The starting design was a nanobody (VHH) set against the TNase-like domain of Staphylococcal nuclease domain-containing protein 1 from Drosophila melanogaster.

Target sequence: NPVKAIIEHVRDGSTVRAFLLPDFHYITLMISGIRCPGVKLDADGKPDLSVKVPFADEARYYVETRLLQRDVEIRLESVNNSNFIGTILYPKGNIAESLLREGLAKCVDWSMAVMKTGTDKLRAAERFAKEKRLRQWQD

Starting design: QLQLQESGPGLVKPSETLSLTCTVSGGSINSELLIWGWIRQPPGKGLEWIGHINVGGGTNYNPSLENRVTISVDTSKNQFSLKLSSVTAADTAVYYCARADTRNLNFPEGDFDYRGQGTLVTVSS

Co-folded model of the target and the binder:
């Protein structure tokens, strides 16, 4: 069952930090089924903001303006390397579907395999962005 | 400049254990955002993912090899290692150590942002 959560920090378009309610457990969550372009990591494994990655800032901003400091529901689906993997539900549905339709994310097969439902909608959203040649698909 | 360097014996006898170490210099191994992996390329074949480890000790192994593989990390030496037991001639390959962002893995390959030069390990009597 989905749990209520508050998105505290958006690391990139497909990775957030959230408080799970009511106990306020603080977690890192990778959004199921997708990967957004993200910031490169430096030699020490820290974000390298000096490197520009196409659409990375736009994807992060998209998620920030819609989810940051807002109550959402999270469906926890798996754990990978100590990070939770889950679906974030907000008023317009699955944020992953929204990102895919905008061309700000791509489907990731291993991540979609942990989802019980909704993978057909994600692939349809990605196909829409491809057909419209949006952002990451513009070539 | 981050560098990864494989080290270990280039010749291993059948049934013995292949043991390799990857030394990381010019950067830190100790980050929750990173994973450290081993891949190999047998002569004339494509790349094969062996497994990976995070600094907390969590491992994931290729199911075809998991009974024979151990990967470990030593943050105090900035190193991680591979042990592959009960080797045969089929384990002859160039072995590479590599780094990836935890979010960029695509089984079985993965998107590695740094990789060592590789070291040939021959299994032969």
């Amino acid at each position: 069952n989905p749990v209520k959560a508050i998105i505290e920090h958006v690391r990139d378009g497909s990775t957030v930090r959230a408080f799970l309610l009511p106990d306020f457990h603080y977690i890192t969550l990778m959004i199921s089924g997708i990967r957004c372009p993200g910031v490169k990591l430096d030699a020490d494994g820290k974000p390298d903001l000096s490197v520009k990655v196409p659409f990375a800032d736009e994807a992060r901003y998209y998620v920030e303006t819609r989810l940051l400091q807002r109550d959402v529901e999270i469906r926890l689906e798996s754990v990978n390397n100590s990070n939770f993997i889950g679906t974030i539900l907000y008023p317009k549905g699955n944020i992953a579907e929204s990102l895919l339709r905008e061309g700000l994310a791509k489907c990731v097969d291993w991540s979609m395999a942990v989802m019980k439902t909704g993978t057909d909608k994600l692939r349809a959203a990605e196909r829409f962005a491809k057909e419209k040649r949006l952002r990451q698909w513009q070539d | 400049q981050l560098q990864l360097q494989e080290s270990g014996p280039g010749l291993v006898k059948p049934s013995e254990t292949l043991s390799l170490t990857c030394t990381v210099s010019g950067g830190s191994i100790n980050s929750e955002l990173l994973i450290w992996g081993w891949i190999r390329q047998p002569p004339g074949k494509g790349l094969e993912w062996i497994g990976h480890i995070n600094v907390g000790g969590g491992t994931n192994y290729n199911p075809s090899l998991e009974n024979r593989v151990t990967i470990s990390v030593d943050t105090s030496k900035n190193q991680f290692s591979l042990k592959l037991s009960s080797v045969t001639a089929a384990d002859t390959a160039v072995y590479y150590c590599a780094r990836a962002d935890t979010r960029n893995l695509n089984f079985p390959e993965g998107d590695f942002d740094y990789r060592g030069q590789g070291t040939l390990v021959t299994v032969s009597s």

All structures were modelled, and every binding outcome is a prediction drawn from them, not a measurement. Numbering is sequential along each chain and follows no antibody scheme.

The binder's CDR1 lay along the target's L41–G45 loop, whose backbone also took hydrogen bonds from binder R99. In CDR2, N54 hydrogen-bonded to target N81. In CDR3, R103 and D111 formed salt bridges with target D12 and R35, respectively, and L105 made a backbone hydrogen bond to target W110. Each trial replaced binder residues in the best design so far, called the parent.

## Trial 1: L34M

L34 in CDR1 rested against target G45. Methionine here was predicted to be strongly deleterious and was dropped. The binder could not be placed reliably, so any reason is tentative: the longer side chain may fit poorly beside the target loop.

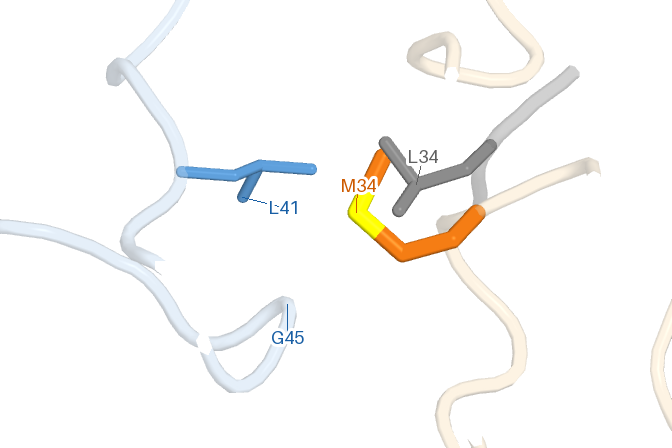
L34M near target L41 and G45, with the old side chain gray, the new one orange and target residues blue. Dashes in these pictures mark polar contacts in a single prediction; the description keeps to bonds found in a majority of the models.

## Trial 2: E32D/T102S/R103Q/F107V

Binder R103 paired with target D12, T102 grazed target M30 and N83, F107 grazed target W110, and E32 had no steady partner. The set came out ahead in the prediction and became the parent. Q103 packed against target R11, T15 and M30, hydrogen-bonded to D12 and T15, and made a backbone hydrogen bond to R35. Binder D101 gained a salt bridge with target R11. A neutral amide plausibly suits this patch of mixed charges, though this trial alone could not apportion credit.

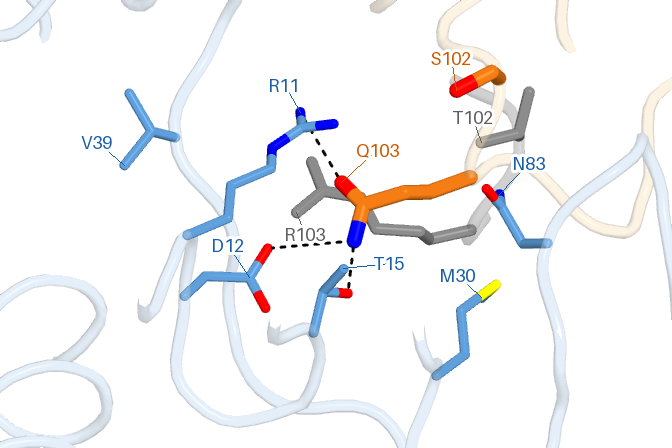
R103Q and T102S among target R11, D12, T15, M30 and N83.

## Trial 3: Q103R

Binder Q103, nestled among target R11, D12, T15 and M30, went back to arginine. This was predicted to diminish binding, so glutamine stayed. R103 made only a hydrogen bond to the backbone of target V39, and binder D101 lost its salt bridge. The isolated reversal suggests that glutamine contributed to the previous gain.

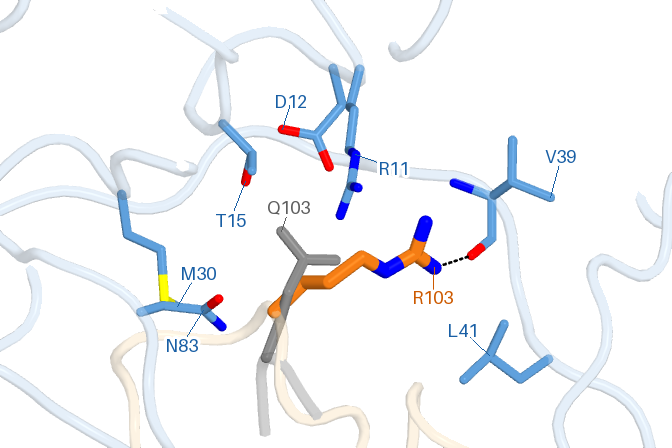
Q103R with target R11, D12, T15, M30 and V39.

## Trial 4: G56D

G56 in CDR2 had no stable contact with the target. Aspartate was predicted to be slightly beneficial and was carried forward. It hydrogen-bonded to target S82, a modest polar addition that may explain the small gain.

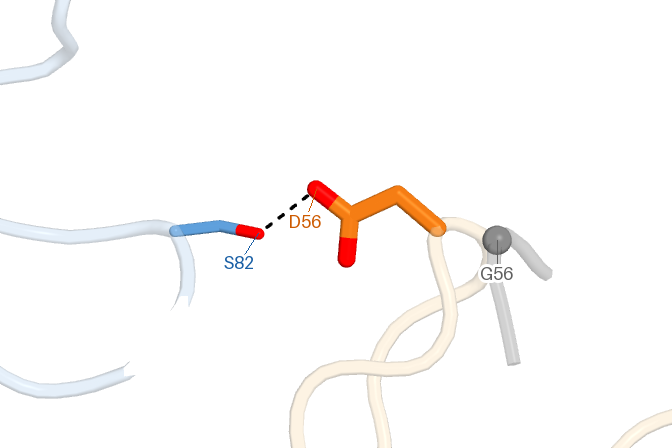
G56D beside target S82.

## Trial 5: G58H

Nearby G58 also lacked a steady partner. Its replacement by histidine was predicted to be neutral, and the parent stood. H58 lay against target N81 and hydrogen-bonded to S82, but packing on target D44 and M30 was lost elsewhere, perhaps cancelling the benefit.

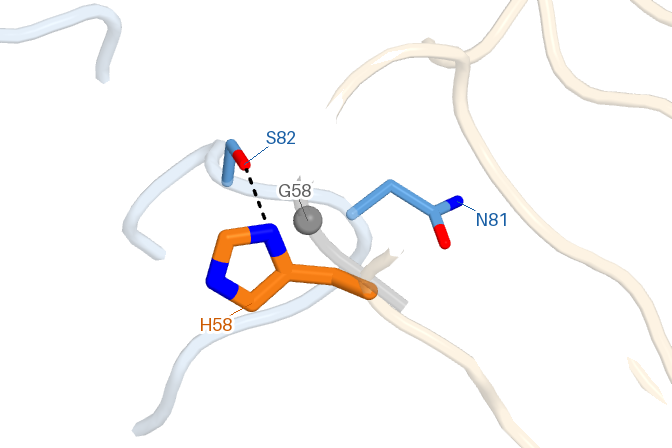
G58H next to target N81 and S82.

## Trial 6: A100G

A100 sat in CDR3 without a lasting target contact. The glycine variant was predicted to bind far more tightly and became the parent. G100 made no steady contact either. Binder G58 gained a backbone hydrogen bond to target N81, while Q103 traded its hydrogen bonds to target D12 and T15 for one to R11 and a backbone one to T15. These exchanges hardly explain so large a gain; glycine may let the loop adopt a more favorable shape.

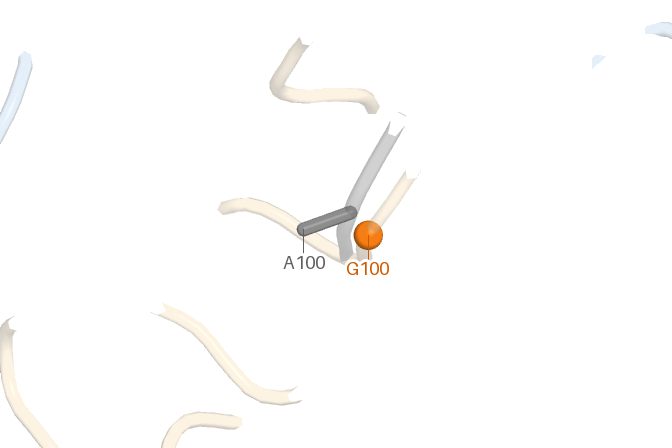
A100G, with no target residue near enough to be drawn.

## Trial 7: D56G/G58I/L105Y/V107F

Binder L105 packed against target M30 and W110, G58 bonded to target N81, and D56 and V107 brushed target S82 and W110, respectively. The combination came out behind in the prediction and was discarded. Y105 hydrogen-bonded to target N80 and N81 but left M30, while I58 and F107 packed against target N81 and W110. Binder N106 lost its hold on target R35. The losses may have outweighed the new contacts, but no replacement was isolated.

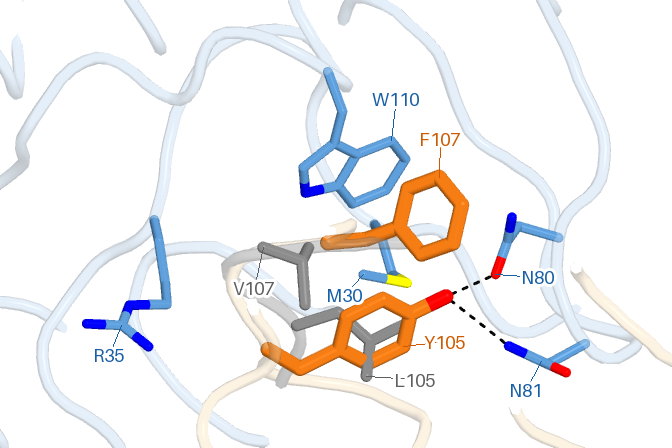
L105Y and V107F with target M30, R35, N80, N81 and W110.

## Trial 8: L33E

L33 in CDR1 made nonpolar contacts with target L41 and P47. With glutamate, predicted binding was about the same, so leucine remained. E33 formed salt bridges with target R11 and R17, while binder S31 let go of target G45. The charge pairs probably just repaid the lost contacts and the cost of stripping water from a carboxylate.

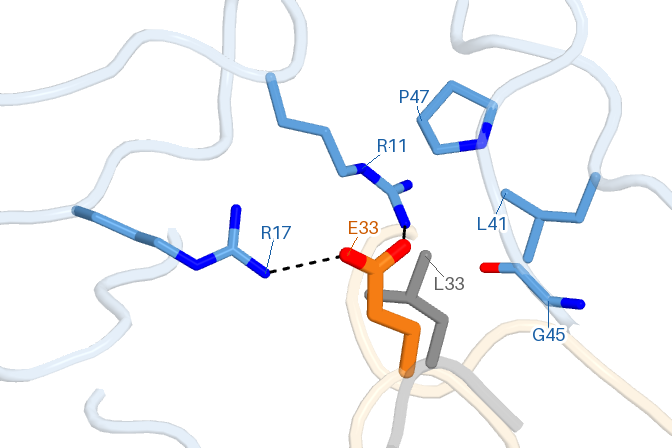
L33E amid target R11, R17, L41, G45 and P47.

## Trial 9: N104D

N104 in CDR3 lay against target R35 and hydrogen-bonded to it. The aspartate variant was predicted to bind more weakly and was not kept. D104 formed salt bridges with target R35 and K40, yet backbone hydrogen bonds to target T15 and N81 disappeared elsewhere. Pairing the charges may have pulled the loop from a better arrangement.

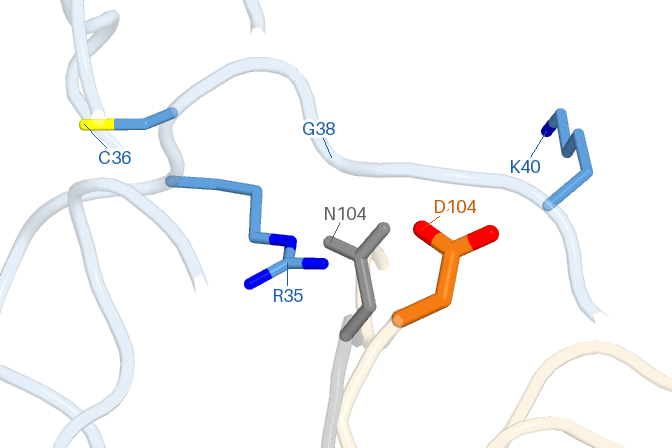
N104D near target R35, C36, G38 and K40.

## Trial 10: L105K

Binder L105, in contact with target M30 and W110, became lysine. The variant came out far behind in the prediction, leaving the parent in place. No dependable bound arrangement emerged, but a charged group would likely be costly against these nonpolar side chains.

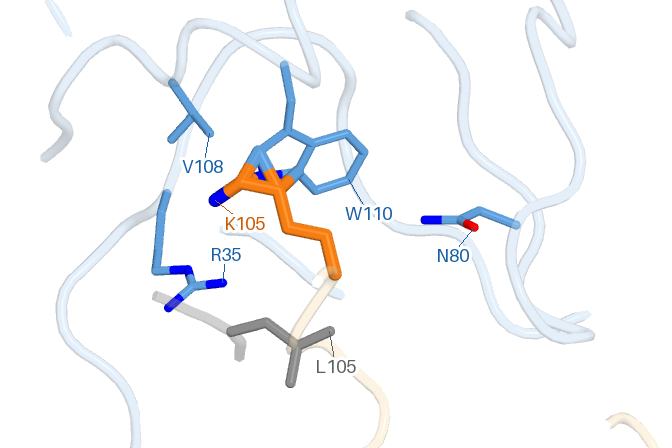
L105K near target R35, N80, V108 and W110, with the old binder laid onto the new pose.

## Trial 11: S102T/Q103R/N104D/V107F

In the parent, S102 made a backbone hydrogen bond to target N83, Q103 engaged target R11, T15 and T28, N104 held target R35, and V107 skimmed target W110. Replacing all four was predicted to diminish binding greatly, and none was kept. R103 and D104 formed salt bridges with target D12 and R35, but binder D101 lost its bridge to target R11 and L105 its backbone bond to target W110. Q103R and N104D had each been unfavorable alone, so both probably contributed.

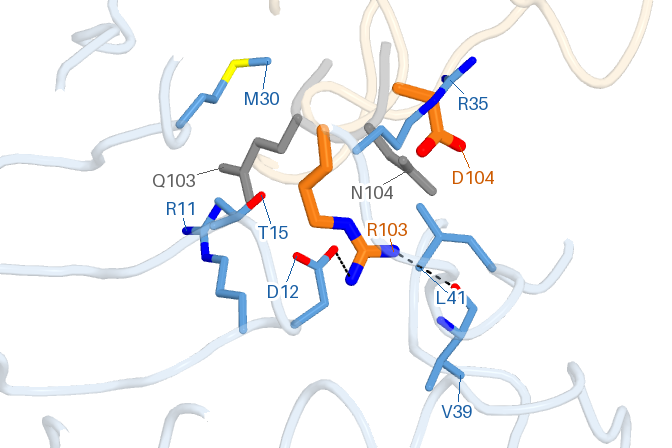
Q103R and N104D with target R11, D12, T15, R35 and V39.

## Trial 12: H52N/N60Y/D101E/N104M

Binder H52 hydrogen-bonded to target N81, N60 lightly touched target N80 and N81, D101 engaged target R11 and L41, and N104 bonded to target R35. The set was predicted to be strongly deleterious and was rejected. The pose shifted: N52 had no steady contact, E101 lacked the salt bridge, and M104 retained only packing. Losing several polar anchors together is a likely cause.

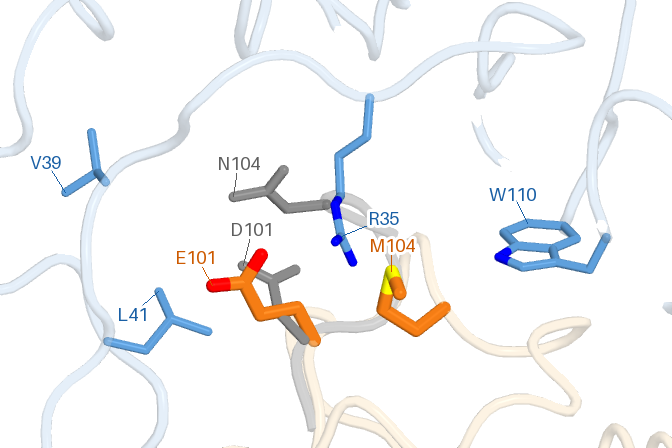
N104M and D101E near target R35, V39, L41 and W110, with the old binder superposed on the new pose.

## Trial 13: L33W/N54Q/N106M/P108V

Binder L33 touched target L41 and P47, N54 bonded to the backbone of target N81, N106 bonded to target R35 and W110, and P108 rested on that tryptophan. The variant came out slightly behind in the prediction and was set aside. M106 and V108 made no steady contacts, whereas W33 spread over target R11, T15, R17 and T28, and Q54 hydrogen-bonded to target N83. These gains may have offset much of the loss in CDR3.

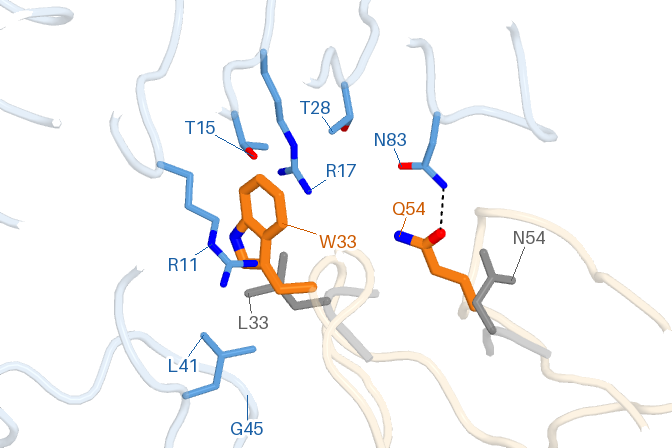
L33W and N54Q with target R11, T15, R17, T28 and N83.

## Trial 14: Q103D

Binder Q103 hydrogen-bonded to target R11 and lay on the strand residues T15 and T28. Aspartate was predicted to diminish binding sharply, so the parent was retained. Modelling gave no trustworthy pose. The shorter side chain may fall short of glutamine's partners, and target D12 may repel its charge.

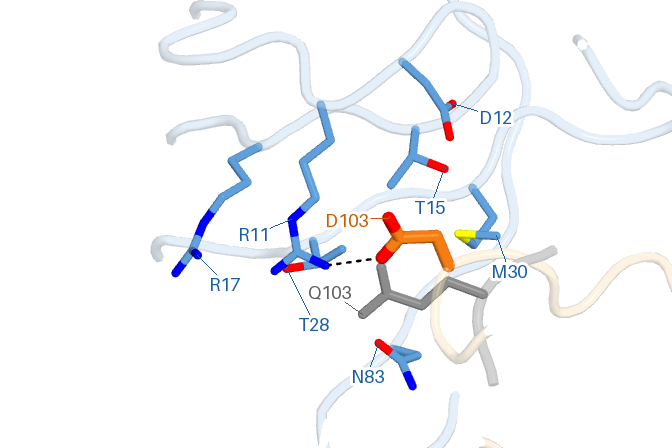
Q103D among target R11, D12, T15, R17 and T28.

## Trial 15: D56G/N60L/S102T/N106D

Binder D56 and N60 only brushed the target's N80–S82 stretch, while S102 bonded to target N83 and N106 to target R35 and W110. This design was predicted to bind far more weakly and was dropped. In a shifted pose, L60 met target W110 and V114, T102 met target M30, and D106 formed a salt bridge with target R35. Binder H52 and D101 lost their bonds to target N81 and R11, suggesting that the new contacts displaced more useful ones.

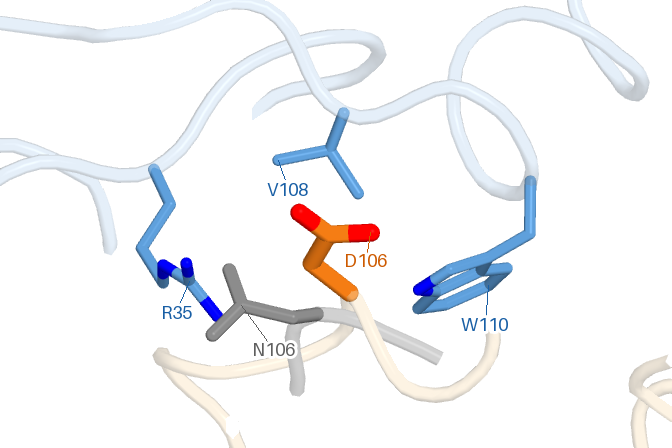
N106D beside target R35, V108 and W110.

## Trial 16: N104W

Binder N104, a hydrogen-bond partner of target R35, became tryptophan. The replacement was predicted to be highly deleterious and was not adopted. W104 still lay against R35, without that bond, and made a backbone hydrogen bond to target N81. Binder D101 and Q103 both lost their bonds to target R11, so the bulky ring probably rearranged the loop.

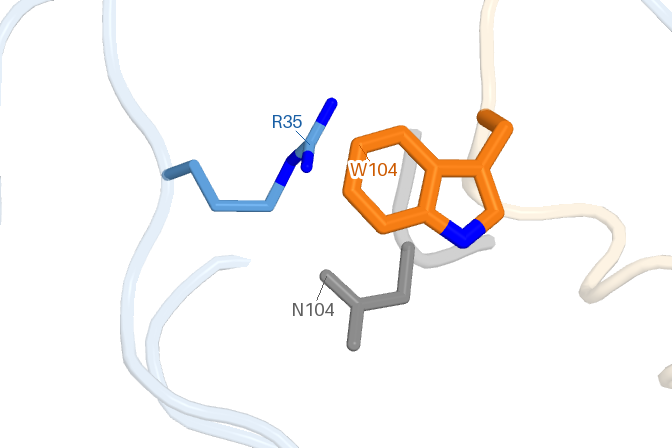
N104W at target R35, with the old binder overlaid on the new pose.

## Trial 17: L105G

Glycine removed the binder side chain that covered target M30 and W110. The variant came out far behind in the prediction, and leucine stayed. G105 made only a backbone hydrogen bond to target N80. Together with the lysine result, this points to a need for nonpolar bulk here.

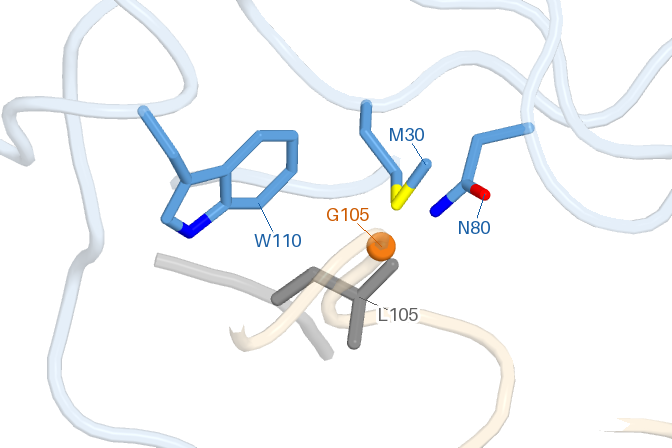
L105G near target M30, N80 and W110, with the old binder laid onto the new pose.

## Trial 18: Q103K

Lysine replaced the binder glutamine that contacted target R11, T15 and T28. The design was predicted to bind more weakly, and the parent stood. The pose moved, and K103 formed a salt bridge with target D12 but sat close to the positive charge of target R35. With arginine and aspartate also unfavorable, this site seems to penalize either charge.

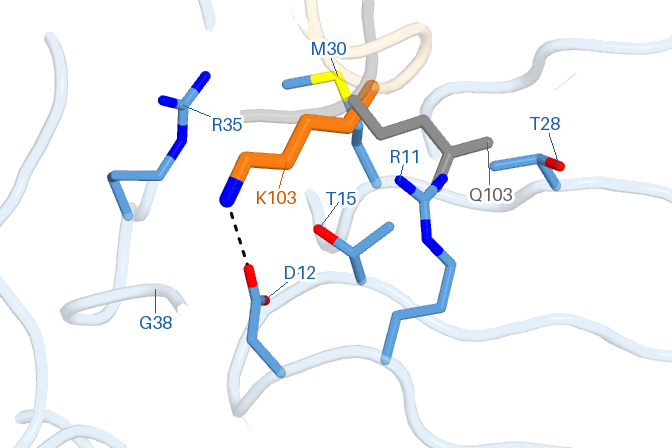
Q103K among target R11, D12, T15, M30 and R35.

## Trial 19: Q103W/N106F/V107F/P108G

Binder Q103 engaged target R11, T15 and T28, N106 held target R35 and W110, and that tryptophan was also touched by P108 and, faintly, V107. The set was predicted to diminish binding severely and was discarded. With no reliable pose, contacts cannot explain the result. Three added aromatic side chains and the loss of a rigid proline may have disrupted CDR3.

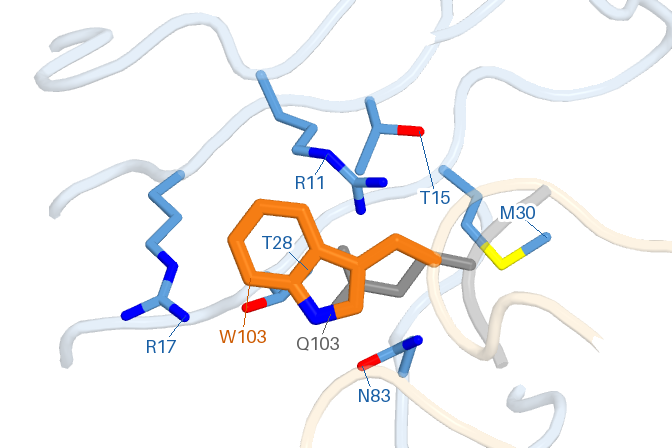
Q103W with target R11, T15, R17, T28 and M30.

## The resulting design

The best design was the parent from trial 6, carrying E32D/G56D/A100G/T102S/R103Q/F107V. It was predicted to bind far more tightly than the start, with moderate confidence in the modelled interface.

Final design: QLQLQESGPGLVKPSETLSLTCTVSGGSINSDLLIWGWIRQPPGKGLEWIGHINVDGGTNYNPSLENRVTISVDTSKNQFSLKLSSVTAADTAVYYCARGDSQNLNVPEGDFDYRGQGTLVTVSS

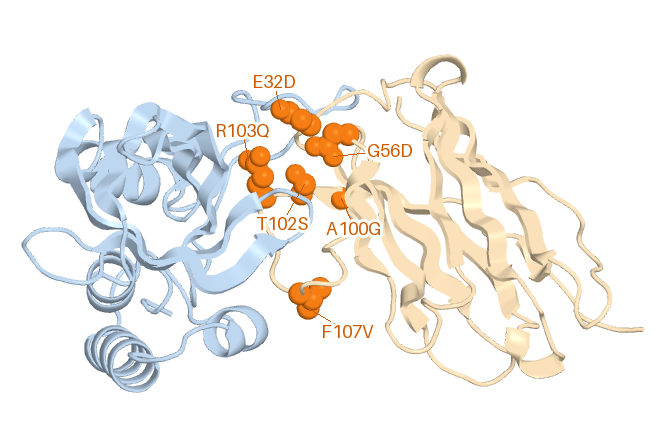
The whole final complex, with the target pale blue, the binder pale orange and side chains that differ from the start as orange spheres.

The predictions favor an interface centered on CDR3. They prefer glycine at binder position 100, probably for loop shape, and neutral, polar glutamine at 103 against target R11, T15 and T28. Leucine at 105 supplies nonpolar packing on target M30 and W110, and asparagine at 104 offers target R35 a compact hydrogen-bond partner. Binder D101 pairs with target R11, N106 bonds to target R35 and W110, and P108 lies on that tryptophan, though these three were never replaced singly.

Around this center, the favored design keeps CDR1 leucine 34 against target G45 and CDR2 histidine 52 against target N81, with a slight benefit from aspartate at 56. Binder positions 33 and 58 tolerated glutamate and histidine, respectively. The predictions argue against either charge at 103, a negative charge or a large ring at 104, and lysine or glycine at 105. They also caution against adding a salt bridge at the expense of existing packing and hydrogen bonds.